# Mutating a nanobody against a phytocyanin domain

The target was a phytocyanin domain-containing protein from the BOP clade.

Target sequence: MWRCLCMSMLFKYSPSAHNVVAVNAAGYKSCSAPRGAKVYKSGSDRVTLARGTNYFICSFPGHCQAGMKIAVTAA

Starting nanobody, numbered sequentially along the chain: QVQLQESGGGLVQAGGSLRLSCAASGTLSGILAMGWYRQAPGKEREFVATIISNGRTYYADSVKGRFTISRDNAKNTVYLQMNSLKPEDTAVYYCAVTDRGRPGDPYWGQGTQVTVSS

All structures and changes in binding described here were computed by a model, not measured.

## 1. A33S

Predicted affinity fell with A33S in CDR1. The alanine had only grazed the target's M68, and the serine variant could not be placed confidently, so the contacts offered little explanation. The starting nanobody remained the template, the design on which new mutations were made.

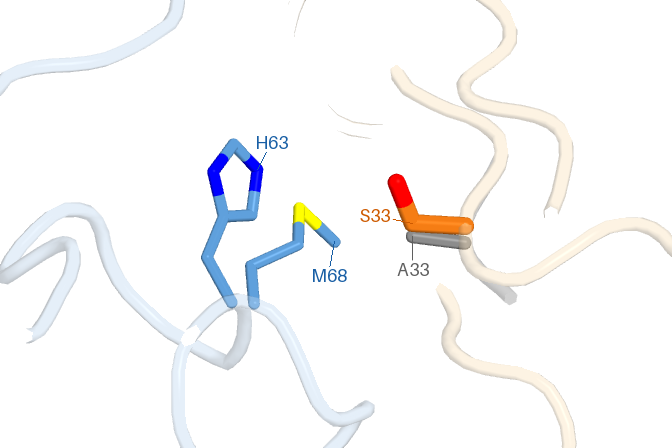
A33S near target H63 and M68, with the old side chain in gray, the new one in orange and target residues in blue. Dashes in these pictures mark polar contacts in a single prediction; only those that persist from model to model count as bonds in the text.

## 2. I52N+P103I

With I52N+P103I, the modelled interaction got weaker. I52 in CDR2 had rested against target G62, Q65 and A66, while the backbone of P103 in CDR3 hydrogen-bonded to target H18. No reliable pose emerged. Asparagine may have spoiled a nonpolar contact, or removing proline may have loosened the loop.

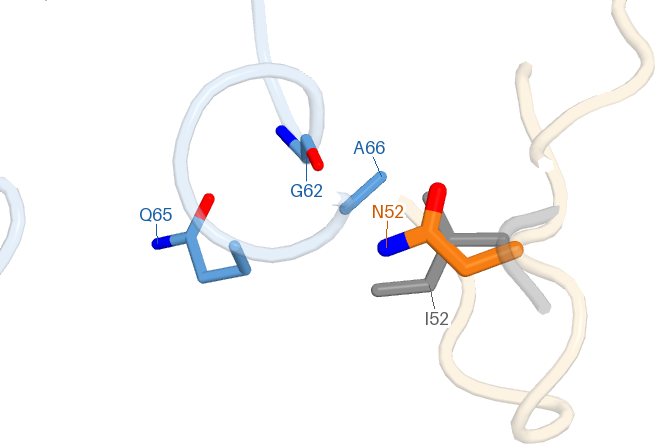
I52N beside target G62, Q65 and A66, with the variant laid onto the template's pose.

## 3. A33L+I52Y

A33L+I52Y was predicted to destabilize the complex. Both side chains grew, one beside target M68 and the other against target G62, Q65 and A66. Crowding was a plausible cause, though the variant's placement was too uncertain to show it.

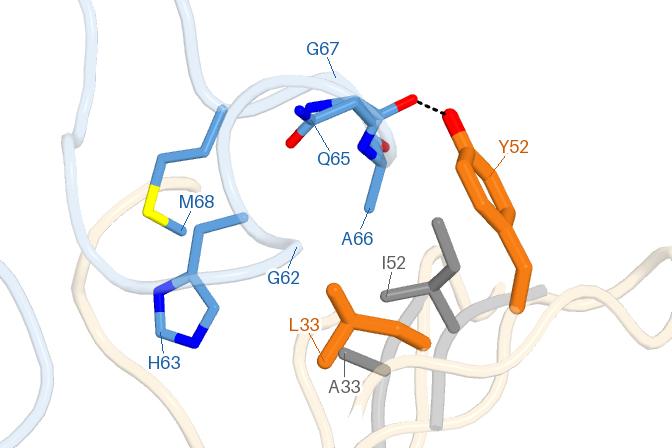
A33L+I52Y with target G62, H63, Q65, A66, G67 and M68.

## 4. D105S+P106F

The CDR3 pair D105S+P106F decreased predicted affinity. In the template, P106 lay against target S14 and H18, which D105 only brushed. The variant had no dependable pose, but phenylalanine may have been too large for the space proline occupied.

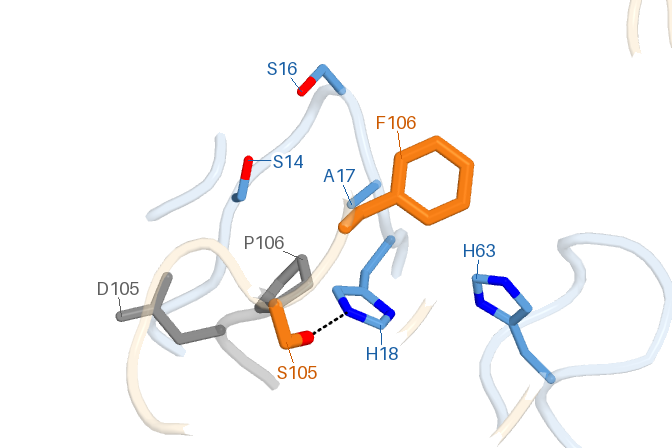
D105S+P106F with target S14, S16, A17, H18 and H63.

## 5. Y58M+T98P

Combining Y58M+T98P weakened the modelled interaction. Y58 in CDR2 had covered target P61 and G62, and T98 in CDR3 had touched target M68. The new contacts could not be trusted. Losing the aromatic ring or restricting the CDR3 backbone with proline could each have contributed.

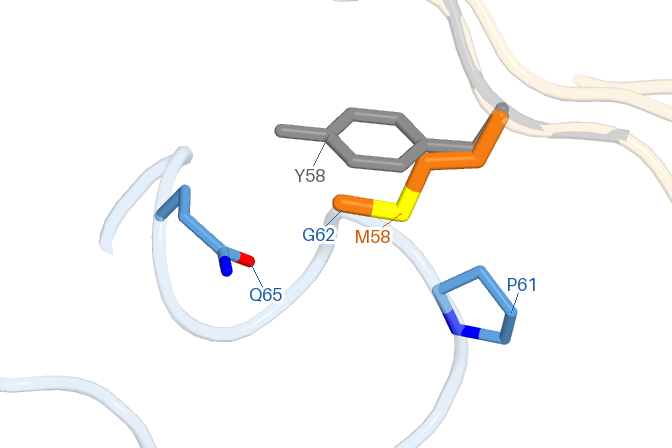
Y58M near target P61, G62 and Q65, superimposed on the template's pose.

## 6. A33L+Y58H

For A33L+Y58H, predicted affinity fell. Leucine added bulk near target M68, while histidine offered target P61 and G62 a smaller, more polar ring than tyrosine had. Either might have been a poor fit, and the model found no convincing arrangement for the pair.

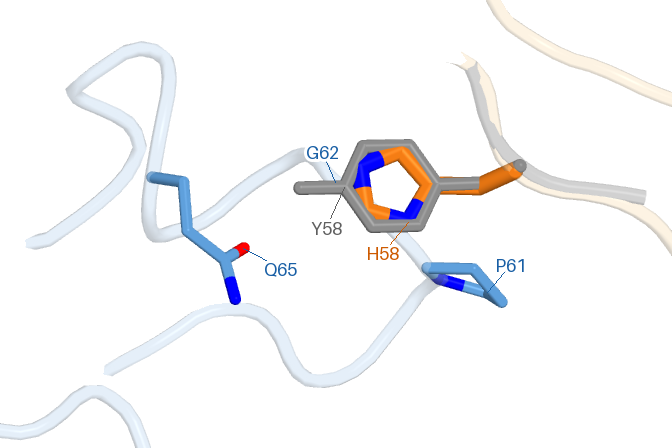
Y58H with target P61, G62 and Q65.

## 7. Y58W+P106V

With Y58W+P106V, predicted affinity rose, and this variant became the template. W58 kept the contacts with target P61 and G62 and also reached Q65. V106 still lay against target S14, exchanged H18 for A17, and formed a backbone hydrogen bond to S14.

Elsewhere, binder L32 settled against target M68 and binder W108 gained a hydrogen bond to target S16, although binder Y37 lost touch with target A17. Tryptophan offers a broader face for packing, and valine has the backbone NH that proline lacks. Either could have helped, but their effects were not separated.

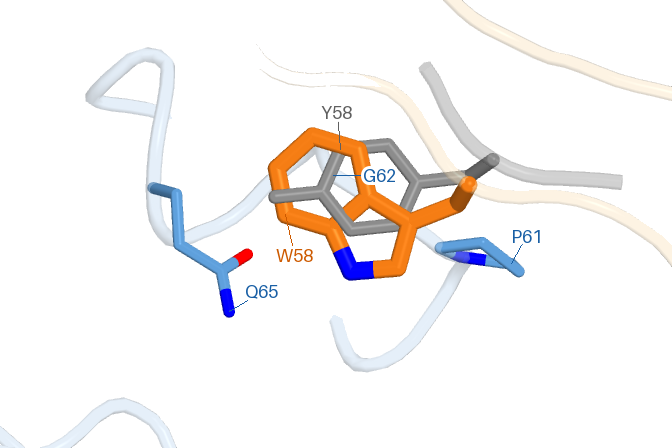
Y58W with target P61, G62 and Q65.

## 8. L32F+I52M

L32F+I52M made the modelled interaction much weaker. The template had used L32 against target M68 and I52 against target G62, Q65 and A66. Both replacements were hydrophobic, yet the variant lacked a reliable pose, suggesting that shape mattered at one or both sites.

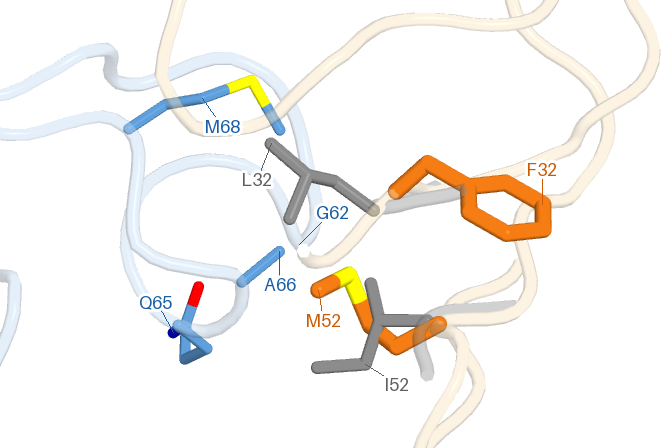
L32F+I52M near target G62, Q65, A66 and M68, overlaid on the template's pose.

## 9. T98I

T98I was predicted to stabilize the complex and was carried forward. Threonine had leaned on target M68, and isoleucine kept that contact while extending to H18 and H63. Exchanging a hydroxyl for more hydrocarbon probably suited the methionine and histidine rings while preserving threonine's branched shape.

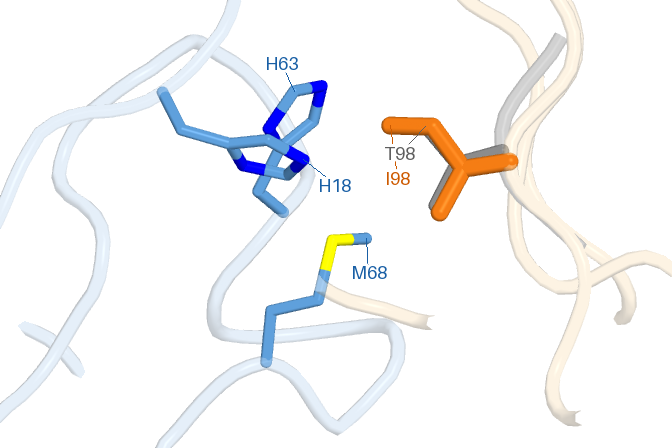
T98I with target H18, H63 and M68.

## 10. L32A+A33P

Predicted affinity fell sharply with L32A+A33P. Both CDR1 positions had faced target M68, with L32 making the more substantial contact. The resulting pose was uncertain, but alanine may have been too short to reach the methionine, and proline may have distorted the backbone.

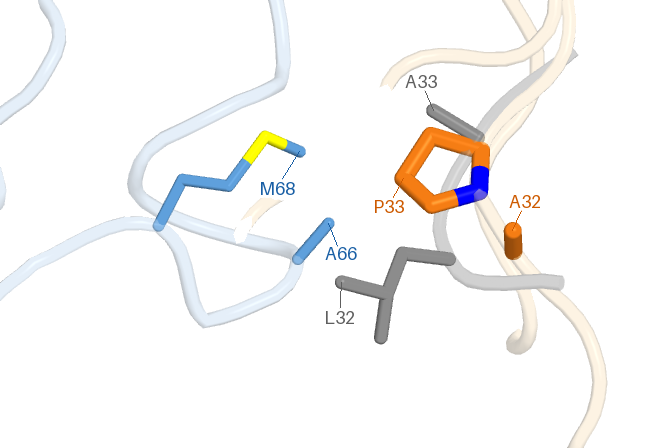
L32A+A33P beside target A66 and M68, laid onto the template's pose.

## 11. L32R+I98E

L32R+I98E was predicted to destabilize the complex severely. Two hydrophobic side chains that had shared target M68 became charged, and the model could not settle on a placement. Burying charge beside methionine would cost favorable interactions with water, a likely reason for the loss.

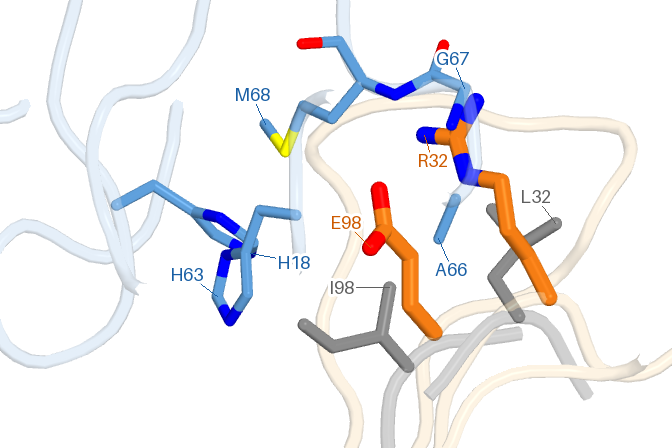
L32R+I98E with target H18, H63, A66, G67 and M68.

## 12. L32F

On its own, L32F decreased predicted affinity. Phenylalanine met target M68 just as leucine had, so the contacts did not explain the difference. The flat ring may simply have fitted less well.

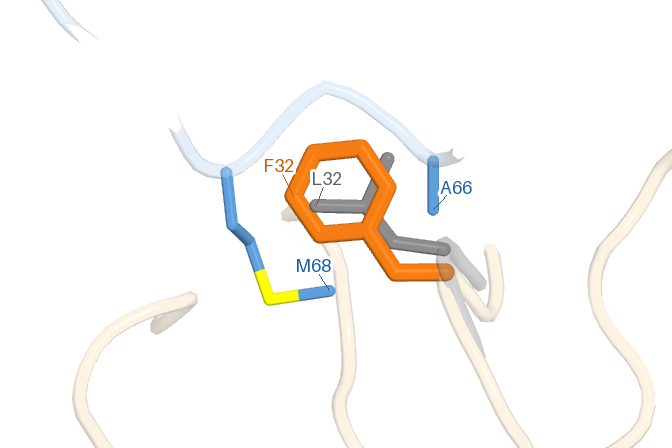
L32F with target A66 and M68.

## 13. T50R

The modelled interaction got far weaker with T50R in CDR2. Threonine had made only glancing contact with target P61. The arginine variant had no trustworthy pose, perhaps because there was little room there for a long, charged side chain.

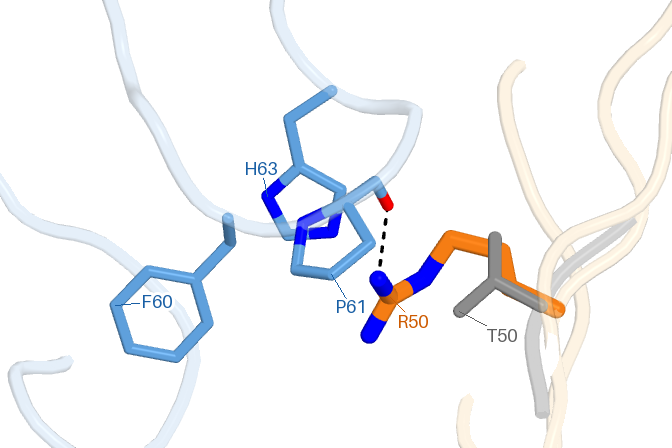
T50R with target F60, P61 and H63.

## 14. I52S

I52S brought a large decrease in predicted affinity. Isoleucine had spanned target G62, Q65 and A66, a surface that small, polar serine probably could not cover. Although the new pose was unresolved, this single mutation pointed to I52 as an important part of the modelled interface.

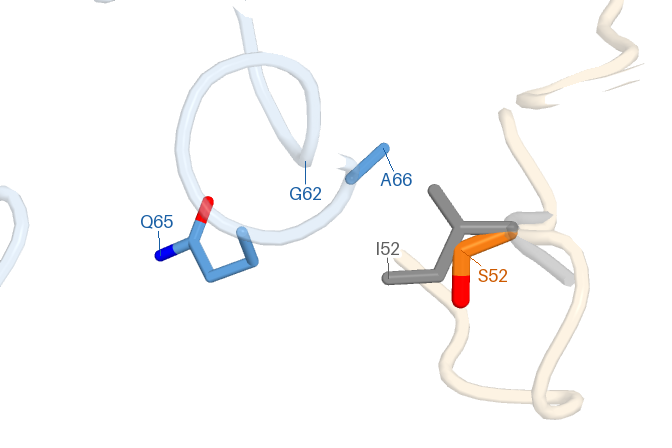
I52S near target G62, Q65 and A66, superimposed on the template's pose.

## 15. L32F+D105S

With L32F+D105S, predicted affinity fell. F32 touched target A66 as well as M68, while S105, like the aspartate before it, only skimmed target S14 and H18. Binder W108 lost its contact with target A17. The result echoed L32F alone, so it said little about serine.

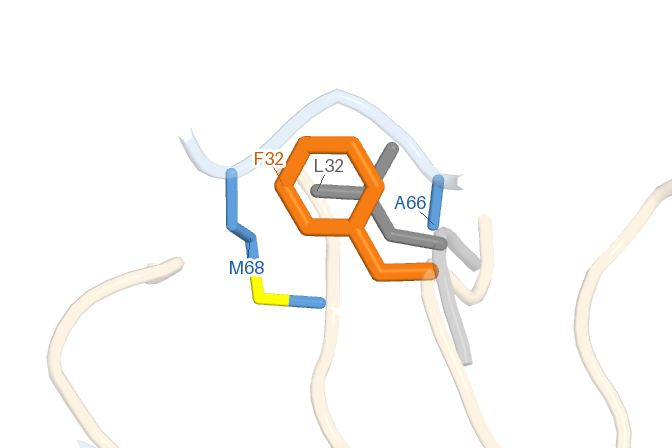
The L32F mutation of this pair, with target A66 and M68.

## 16. I98V+D105Q

The modelled interaction got stronger with I98V+D105Q, which became the template. V98 retained target M68 but gave up H18 and H63, and Q105 only brushed target S14. Meanwhile, binder V106 gained contact with target H18. The smaller valine may have let CDR3 settle differently, but the contacts gave no clear explanation, and neither mutation was tested alone.

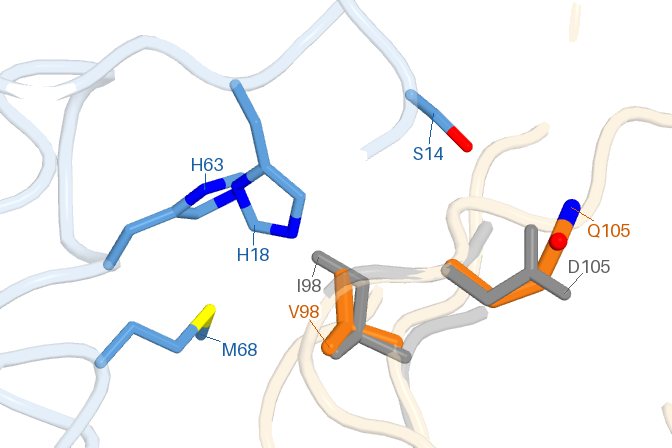
I98V+D105Q with target S14, H18, H63 and M68.

## 17. V98W

V98W was predicted to destabilize the complex. Tryptophan reached beyond target M68 to A17, H18 and H63 and hydrogen-bonded to H18, while binder Q105 gained a hydrogen bond to target S14. However, binder V106 lost both its packing and its backbone hydrogen bond with S14, and binder T50 lost its packing against target P61. The large ring apparently made its contacts at the expense of more useful ones.

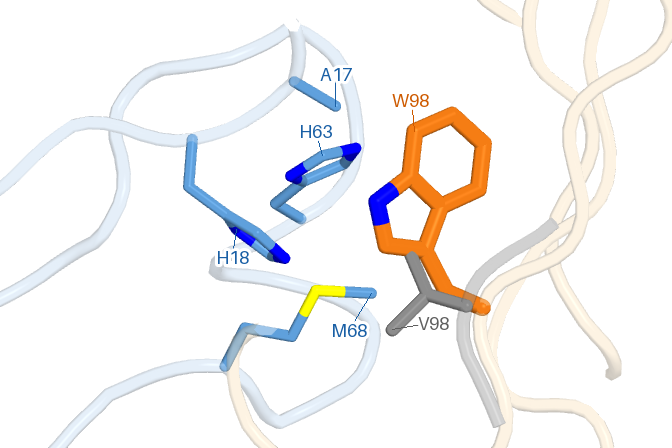
V98W with target A17, H18, H63 and M68.

## 18. R56L+V106I

Predicted affinity decreased with R56L+V106I. R56 in CDR2 had lightly touched target Q65, whereas leucine found no consistent partner. I106 preserved valine's contacts with target S14, A17 and H18, including the backbone hydrogen bond, and binder Y37 regained target A17. These small shifts did not account for the outcome.

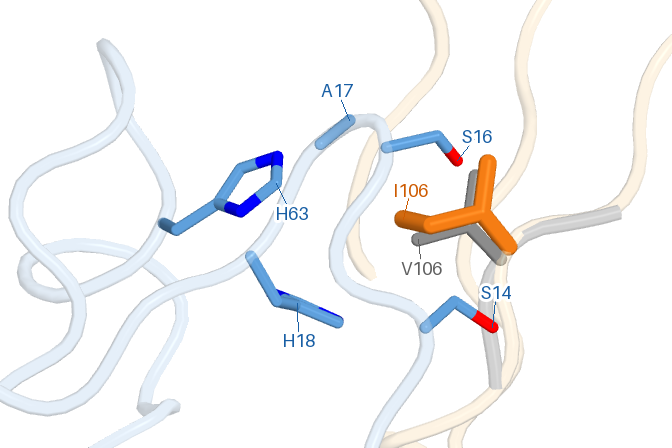
V106I with target S14, S16, A17, H18 and H63.

## What the predictions favor

The best design was variant 16, carrying Y58W+T98V+D105Q+P106V relative to the start. Its predicted affinity was far higher than the starting nanobody's, and its interface was modelled with moderate confidence.

Final sequence: QVQLQESGGGLVQAGGSLRLSCAASGTLSGILAMGWYRQAPGKEREFVATIISNGRTWYADSVKGRFTISRDNAKNTVYLQMNSLKPEDTAVYYCAVVDRGRPGQVYWGQGTQVTVSS

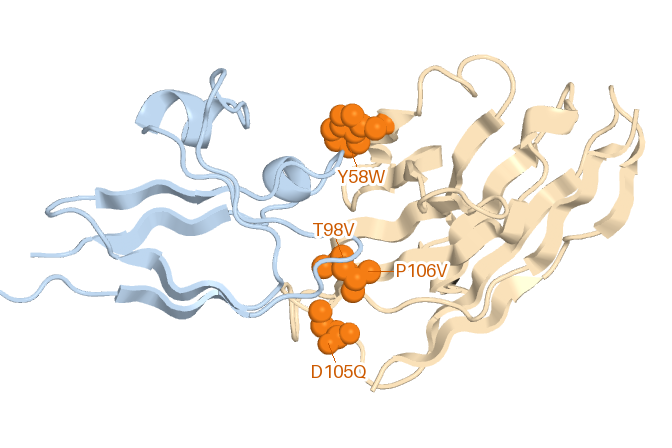
The final complex, with the target in pale blue, the binder in pale orange and the side chains that differ from the start as orange spheres.

Along the target's stretch from F60 to A66, the predictions favored aromatic and hydrophobic cover. The binder's framework Y37 met F60, its F47 and T50 met P61, and its I52 spanned G62, Q65 and A66. Every variant that replaced I52 fared worse. Binder position 58 seemed to suit a broad ring, though tryptophan arrived together with V106.

Around target M68, the preference was for moderately sized, branched nonpolar side chains: leucine at binder position 32, and isoleucine or valine at 98, the latter tested alongside Q105. Along target S14 to H18, the favored design used backbone hydrogen bonds from binder P103, G104 and V106, with V106 and framework W108 adding packing and W108 hydrogen-bonding to S16.

The predictions argued against phenylalanine at binder position 32, serine at 33 or 52, arginine at 50 and tryptophan at 98. Paired mutations also cautioned against charges or new prolines facing target M68. Overall, they favored side chains that fitted while preserving their neighbors' contacts over those that simply touched more of the target.